# Design review: a nanobody against a Gnk2-homologous domain

The target was a Gnk2-homologous domain-containing protein from Fagales.

Target sequence: MLNMQNVSEPTIFNQKTRELLSQLAKDASFTTKKYAAGELELGNSIKLYGLAQCTWDLSTIKCLQCLDDAIGQLPSCCDGKEGGRVVGGSCNIRYEIYPFVSA

Starting nanobody, numbered sequentially along the chain: DVQLVESGGGSVQAGGSLRLSCAASGRIFENHLVAWFRQAPGKEREFVVAILPDIGDPSYADSVKGRFTISVDNAKDTVYLQMNSLKPEDTAVYYCAASDLSGFLFFRYGYWGLGTQVTVSS

The predicted pose of the binder on its target:
């Protein structure tokens, strides 16, 4: 699924998106819930919101591998977009510039 | 800073066993992913097994499950690969590799050994 809105600073935005999602991928992989969500300030009153999760049956390594592969797909699907989602067979990632995960 | 040295390669008949070692310089296995790869002549490098030494959680390629076992000796900063029931198709140069899990999460192993040859005769 793809957010069709484009960002004004795509190089910086893509770097920050990978930064957030990489950290969430590690956080998710090392917990039993296999889930992590978080946010990152982009400046100018804009926040980046992220989600990473795996199925609960994945080991830490397999979850890391699945999420890393998903993050690696972002350039082909989502380069410069204000939001996106990559869904693997056992994991998924998502990012948006609005909150989409509630407490 | 990280140097990886493989040893234990050699020639063996099909059905035999070998144990490979990967010794690391310094105490680097904390917060690292350690893996074995292999490359046969004329083929692309192939993943064999990875382990998180801190927690001992290995993940094997389907082609070696049940035959190969990875283990860690943190006191010696060494990872072992026990290879049993060897087949001619296992003939390759075996490489130890490590990835620091800080920073961006890409399985781009930044540290590689020079490799050790394994030859399995029919």
């Amino acid at each position: 699924m793809l957010n069709m809105q484009n960002v004004s600073e795509p190089t910086i935005f893509n770097q920050k998106t990978r930064e957030l999602l990489s950290q969430l991928a590690k956080d998710a992989s090392f917990t039993t819930k296999k889930y992590a969500a978080g946010e990152l300030e982009l400046g100018n009153s804009i926040k980046l919101y992220g989600l990473a999760q795996c199925t609960w049956d994945l080991s830490t390594i397999k979850c890391l591998q699945c999420l890393d592969d998903a993050i690696g797909q972002l350039p082909s699907c989502c380069d410069g977009k204000e939001g996106g989602r990559v869904v693997g067979g056992s994991c998924n990632i998502r990012y948006e510039i609005y909150p989409f995960v509630s407490a | 800073d990280v140097q990886l040295v493989e040893s234990g390669g050699g020639s063996v008949q099909a059905g035999g066993s070998l144990r490979l070692s990967c010794a690391a310089s310094g105490r680097i296995f904390e917060n690292h992913l350690v893996a074995w790869f292999r490359q046969a002549p004329g083929k692309e490098r192939e993943f064999v097994v990875a382990i998180l030494p801190d927690i001992g959680d290995p993940s094997y390629a389907d082609s070696v499950k049940g035959r190969f076992t990875i283990s860690v000796d943190n006191a010696k900063d060494t990872v072992y690969l026990q290879m049993n029931s060897l087949k001619p198709e296992d003939t390759a140069v075996y490489y130890c590799a490590a990835s620091d899990l800080s920073g961006f999460l890409f399985f781009r192993y930044g540290y590689w050994g020079l490799g050790t040859q394994v030859t399995v005769s029919s």

Every structure and outcome here was computed by prediction, not measured in an assay.

## CDR3 beside target Lys26 and Asp68

The first variant changed binder leucine 101 to isoleucine and leucine 105 to valine. Predicted verdict: neutral. Position 101 lost its backbone hydrogen bond to target Lys26, and where Leu105 had rested against target Ser22, Lys26 and Asp68, valine only grazed Asp68. Some packing was lost elsewhere too, but binder Phe104 and Phe106 gained contacts with target Ser22, which may have compensated. The starting design stayed in place.

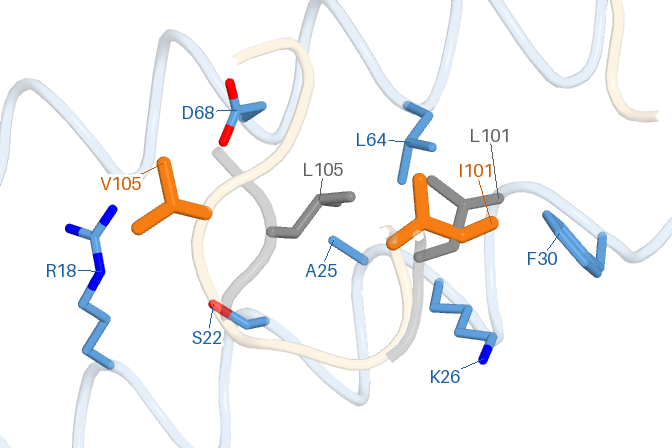
Leucine 101 to isoleucine and leucine 105 to valine, with old side chains gray, new ones orange, and target residues including Ser22, Lys26 and Asp68 blue. Here and below, any dashes link polar atoms that lie close in one sampled model; the discussion ignores those that don't recur across predictions.

In terms of predicted binding, leucine 105 to histidine made the binder far superior to the starting design. Histidine gave up the leucine's packing and only brushed target Arg18 and Asp68. Meanwhile binder Phe106 moved from target Arg18 and Ile71 to Ser22 and Leu64. At target Ile61, binder Asp57 gained a hydrogen bond to the backbone and binder Ala50 lost its contact. The benefit may therefore have come from how the loops settled around a more polar residue. His105 was carried forward.

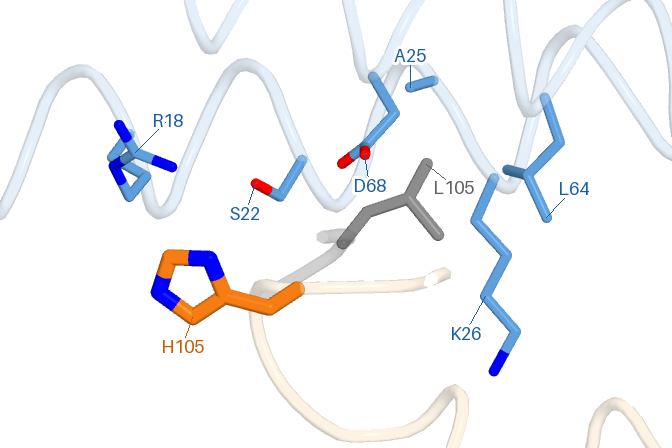
Leucine 105 to histidine, with target Arg18, Ser22, Lys26 and Asp68.

## The loops around target Ile61 and Leu64

The predicted change in binding for leucine 52 to threonine with phenylalanine 107 to histidine was a large decrease from the best design so far. Binder Leu52 had lain against target Phe30, Thr60 and Ile61, and binder Phe107 against target Ile61, Leu64, Gln65 and Asp68. The variant could not be placed reliably on the target. Both mutations made a hydrophobic contact more polar, but their effects could not be separated, and neither was kept.

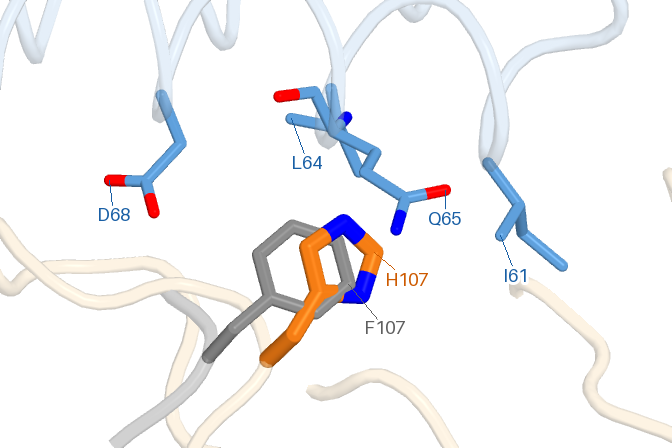
Phenylalanine 107 to histidine, with target Ile61, Leu64, Gln65 and Asp68.

Next came aspartate 57 to tryptophan with leucine 101 to isoleucine. Computed verdict: a large loss. Binder Asp57 had hydrogen-bonded to the backbone of target Thr60 and Ile61, while Leu101 made only glancing contacts in this design. No dependable binding position emerged. Tryptophan is bulky and cannot accept hydrogen bonds as a carboxylate does, which made it the likelier cause, although it was never tried alone.

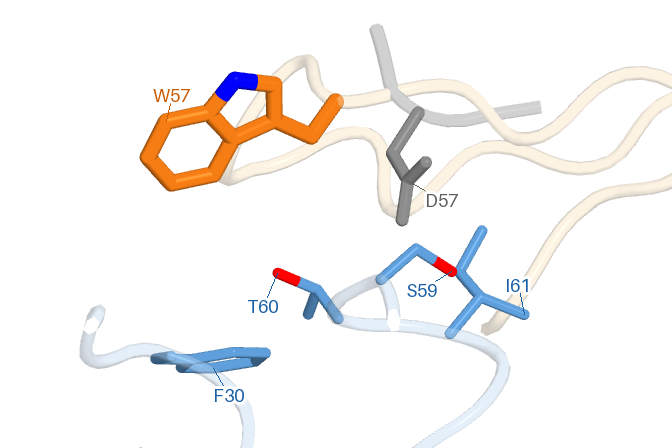
Aspartate 57 to tryptophan, with target Phe30, Ser59, Thr60 and Ile61.

For binding the target, phenylalanine 106 to valine was predicted to leave the binder inferior to the best design so far. The ring had packed against target Ser22, Leu64 and Asp68, whereas valine scarcely reached Lys26 and Leu64. Binder Gly103 gained a backbone hydrogen bond to target Lys26, apparently too little to replace the lost packing in this loop. The variant was set aside.

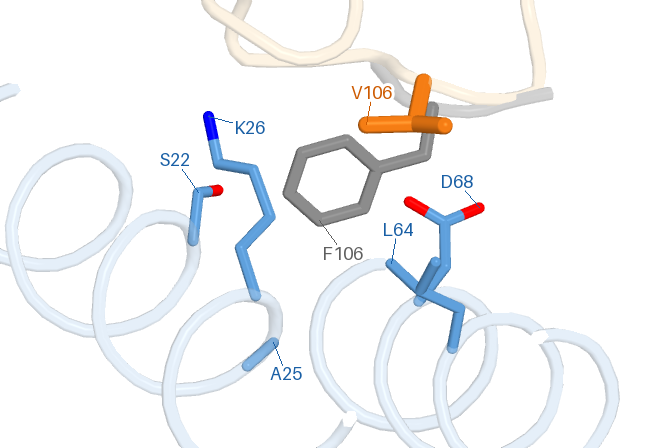
Phenylalanine 106 to valine, with target Ser22, Lys26, Leu64 and Asp68.

For leucine 52 to arginine, the modelled change in binding was a large decrease. Leucine had nestled against target Phe30, Thr60 and Ile61, and with arginine the binder's placement became uncertain. A long, charged side chain was probably a poor match for this mostly nonpolar patch, where it would have to shed water without an acidic partner.

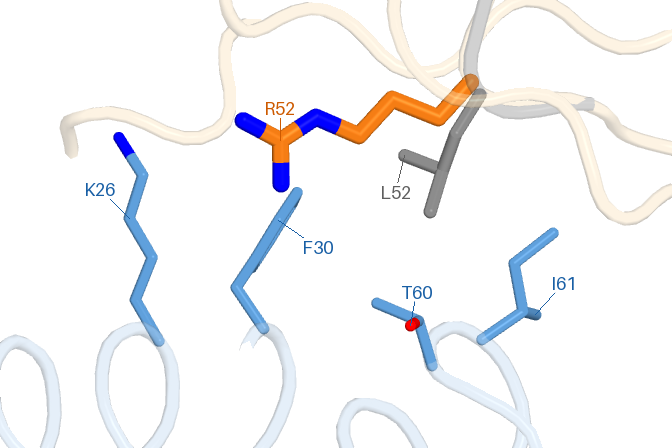
Leucine 52 to arginine, laid onto the earlier design's pose, with target Lys26, Phe30, Thr60 and Ile61.

Aspartate 57 to asparagine was assessed with phenylalanine 106 to glutamate. Predicted verdict: a large loss. The complex was too uncertain for new contacts to be read. Asparagine removed the charge from the group bonding to the backbone of target Thr60 and Ile61. Glutamate put a negative charge where the ring had met target Leu64 and the likewise negative Asp68. Repulsion was a plausible cause, but either mutation could have contributed.

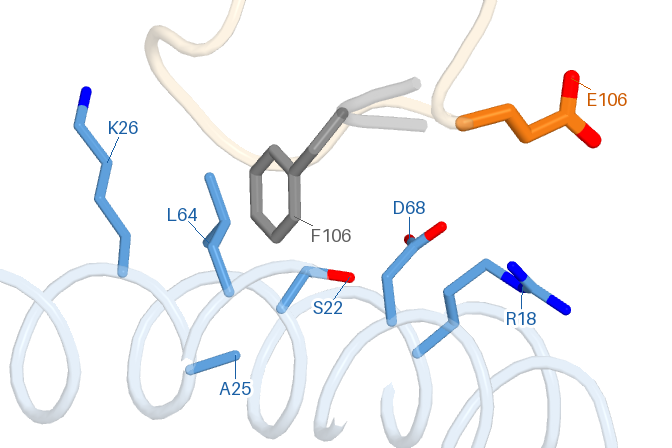
Phenylalanine 106 to glutamate, laid onto the earlier design's pose, with target Ser22, Leu64 and Asp68.

In terms of expected binding, leucine 33 to tryptophan with proline 58 to tyrosine made the binder far inferior to the best design so far. Leu33 in CDR1 had pressed against target Ile61, and Pro58 in CDR2 had lightly touched the same residue. The variant found no well-defined position on the target. The large rings may have crowded the space around Ile61, or losing proline may have altered CDR2.

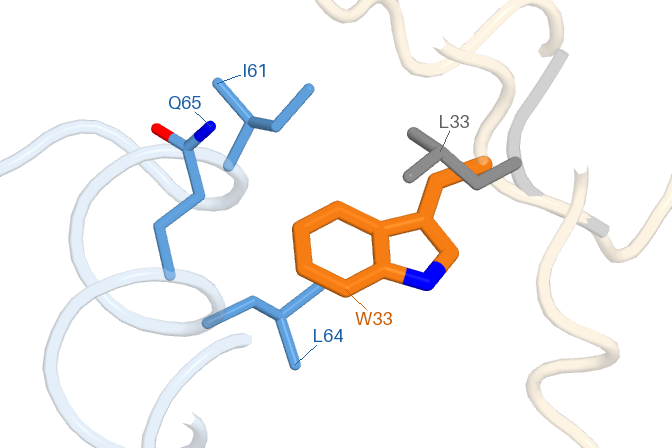
Leucine 33 to tryptophan, with target Ile61, Leu64 and Gln65.

## The margins of CDR3 and CDR1

The computed change in binding for arginine 108 to glutamine was essentially none. Neither side chain held a lasting contact with the target, although the position directly followed binder Phe107. The positive charge seemed dispensable here, but with no gain from removing it, Arg108 was retained.

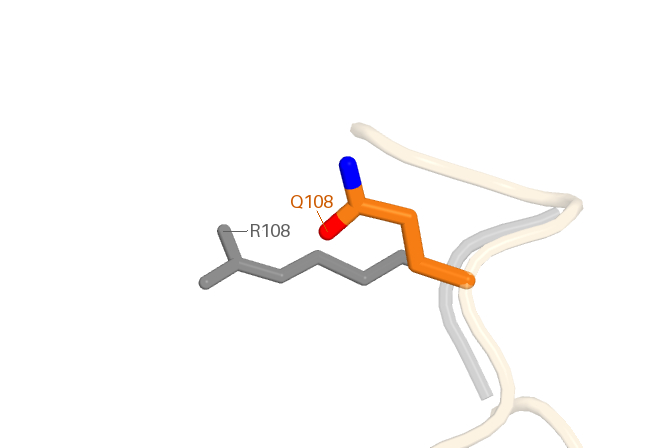
Arginine 108 to glutamine, with no target residue near enough to draw.

Another variant changed glutamate 30 to serine in the binder's CDR1. Predicted verdict: neutral. The position had no consistent target contact before or after, which probably explained why a shorter, uncharged side chain made so little difference. Binder Glu30 stayed.

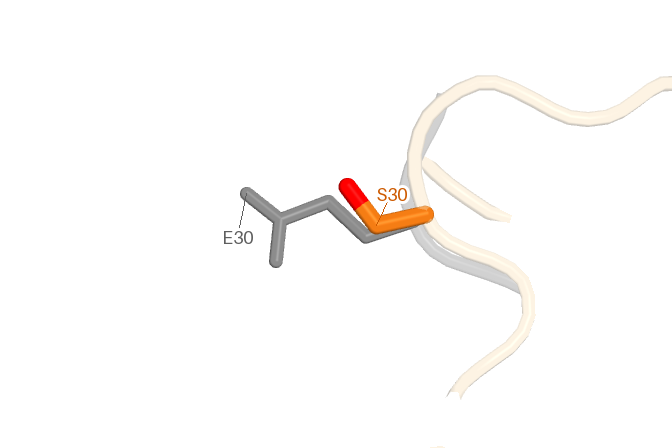
Glutamate 30 to serine, with no target residue near enough to draw.

## CDR2 beside target Phe30

As a partner for the target, the variant with leucine 52 to glutamine was predicted to be far inferior to the best design so far. Leucine's contacts with target Phe30, Thr60 and Ile61 gave way to an unreliable arrangement of the chains. Glutamine is uncharged and close to leucine in size, so charge alone could not account for the results at this position. Together with the arginine and threonine variants, this suggested a need for a nonpolar side chain.

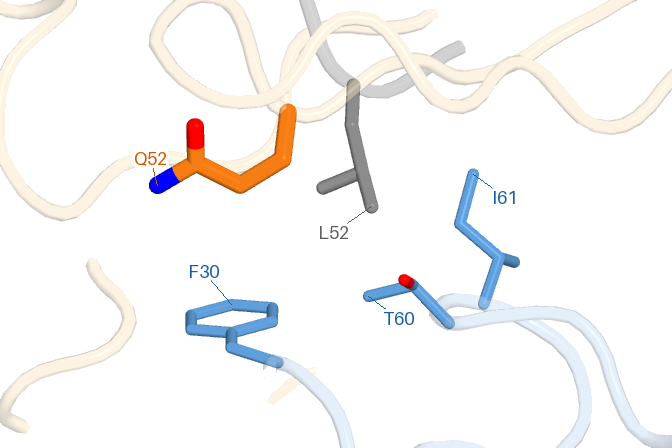
Leucine 52 to glutamine, with target Phe30, Thr60 and Ile61.

## CDR3 along the target helices

For phenylalanine 106 to valine with phenylalanine 107 to isoleucine, the predicted change in binding was an increase. Val106 now packed against target Ser22, Leu64 and Asp68, as the ring had, and also against Ala25. Ile107 lost the contact with target Ile61, kept Leu64, Gln65 and Asp68, and added a backbone hydrogen bond to Asp68. The backbones of binder Gly103 and His105 bonded to target Lys26, and binder Ala50 returned to Ile61. Binder Ile55 lost its packing against target Thr60, and Asp57 its bond to Ile61.

Valine 106 alone had been a loss, so isoleucine 107 made the difference in that background, perhaps by letting the loop sit closer to the helices. Both mutations were carried forward with His105.

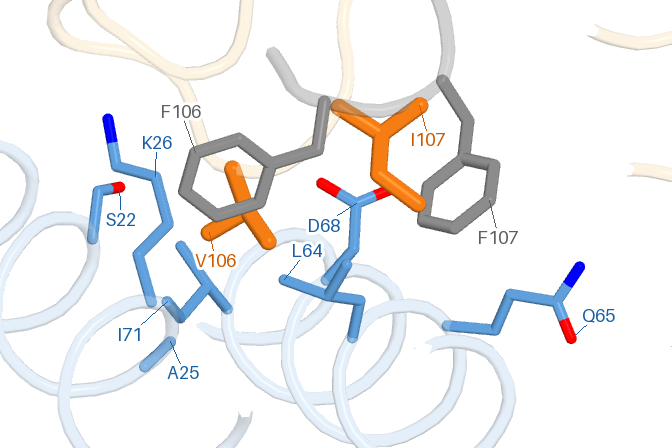
Phenylalanine 106 to valine and phenylalanine 107 to isoleucine, with target Ser22, Ala25, Lys26, Leu64, Gln65 and Asp68.

Isoleucine 107 to phenylalanine was then paired with arginine 108 to glutamine. Computed verdict: a large loss. Phe107 still lay against target Leu64, Gln65 and Asp68, but lacked the backbone bond to Asp68. Binder His105 lost its bond to target Lys26, and Val106 its contact with Ser22, although binder Ile55 and Asp57 recovered their earlier contacts. Position 108 remained out of steady contact, and its mutation had been neutral alone, so the ring next to Val106 was the likely cause. Neither mutation was kept.

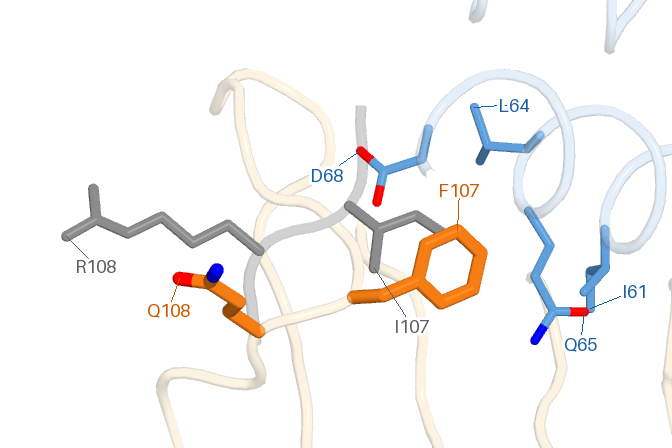
Isoleucine 107 to phenylalanine and arginine 108 to glutamine, with target Ile61, Leu64, Gln65 and Asp68.

## CDR1 and CDR2 around target Ile61

In terms of modelled binding, valine 34 to methionine left the binder on par with the best design so far. Neither residue engaged the target steadily. This position usually points into a nanobody's core, which may have accommodated the longer hydrophobic side chain. Val34 was retained.

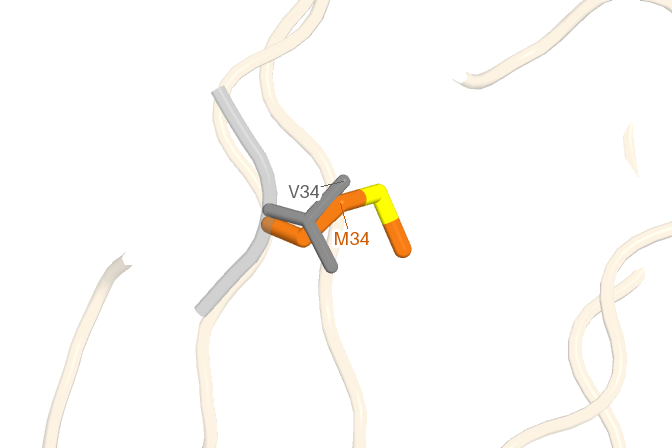
Valine 34 to methionine, with no target residue near enough to draw.

For proline 58 to serine, the expected change in binding was negligible. Both residues only skimmed target Ile61. Binder Ile55 regained its contact with target Thr60, and binder Asp57 both packed against Ile61 and bonded to its backbone. The contacts did not explain why these additions brought no gain. Proline seemed inessential, but it stayed.

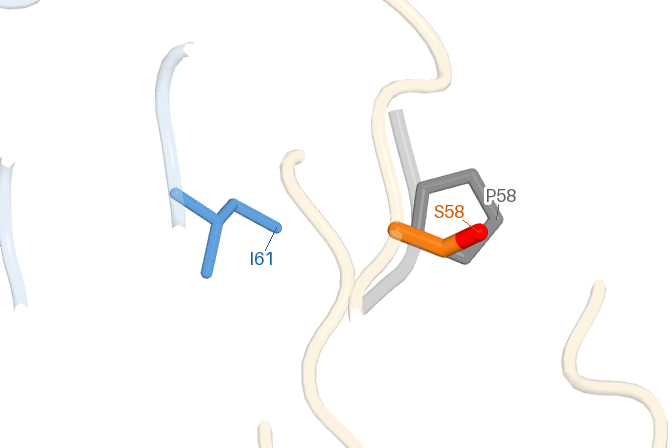
Proline 58 to serine, with target Ile61.

Leucine 33 to glutamine was assessed alone. Predicted verdict: a large loss. Binder Leu33 had packed against target Ile61, and with glutamine no trustworthy model of the complex resulted. As at position 52, an amide of similar size probably could not replace a hydrocarbon against a nonpolar surface. Leu33 was kept.

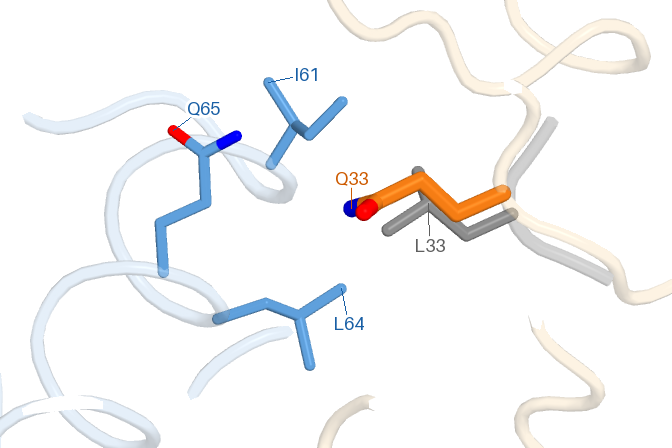
Leucine 33 to glutamine, with target Ile61, Leu64 and Gln65.

## The whole interface

The best design overall carried leucine 105 to histidine, phenylalanine 106 to valine and phenylalanine 107 to isoleucine. It was predicted to bind far better than the starting nanobody, and its interface was modelled with confidence.

Final sequence: DVQLVESGGGSVQAGGSLRLSCAASGRIFENHLVAWFRQAPGKEREFVVAILPDIGDPSYADSVKGRFTISVDNAKDTVYLQMNSLKPEDTAVYYCAASDLSGFHVIRYGYWGLGTQVTVSS

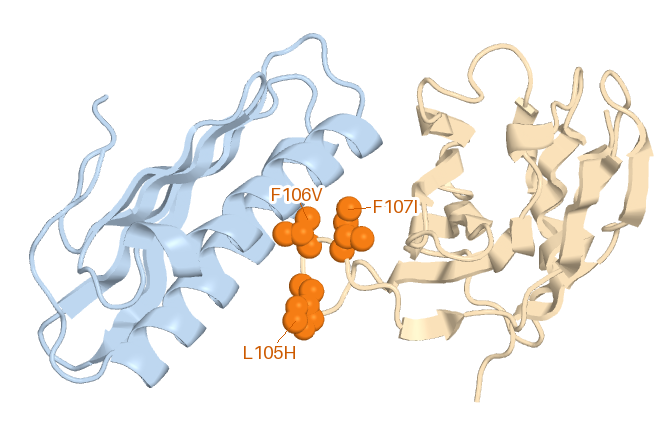
The final complex, with the target pale blue, the binder pale orange, and side chains that differ from the start as orange spheres.

The predictions favored a binder that covered target Ile61 with moderately sized nonpolar side chains. Binder Leu33 and Leu52 were the clearest anchors, with Leu52 also reaching target Phe30 and Thr60. Binder Ala50 and Ser59 added contacts with Ile61, and Ile55 and Leu101 with Phe30. Every variant that replaced Leu33 or Leu52 fared far worse. So did those replacing Asp57, though it was never changed alone and its hydrogen bonds were not a steady feature of the final interface.

In CDR3, the predictions favored histidine over leucine at 105, followed by the compact, branched pair Val106 and Ile107 against target Ser22, Ala25, Leu64, Gln65 and Asp68. With that combination, the backbone at binder positions 101, 103 and 105 bonded to target Lys26, and at 107 to Asp68. The pair was best treated as a unit, since Ile107 was never tried beside Phe106.

The mutations tried alone at binder positions 30, 34, 58 and 108 made little difference. The predictions argued against polar or charged replacements for Leu52, glutamine at 33, and Val106 beside Phe107. On the weaker evidence of paired mutations, they also disfavored tryptophan at 33 or 57 and an acidic side chain at 106, near target Asp68.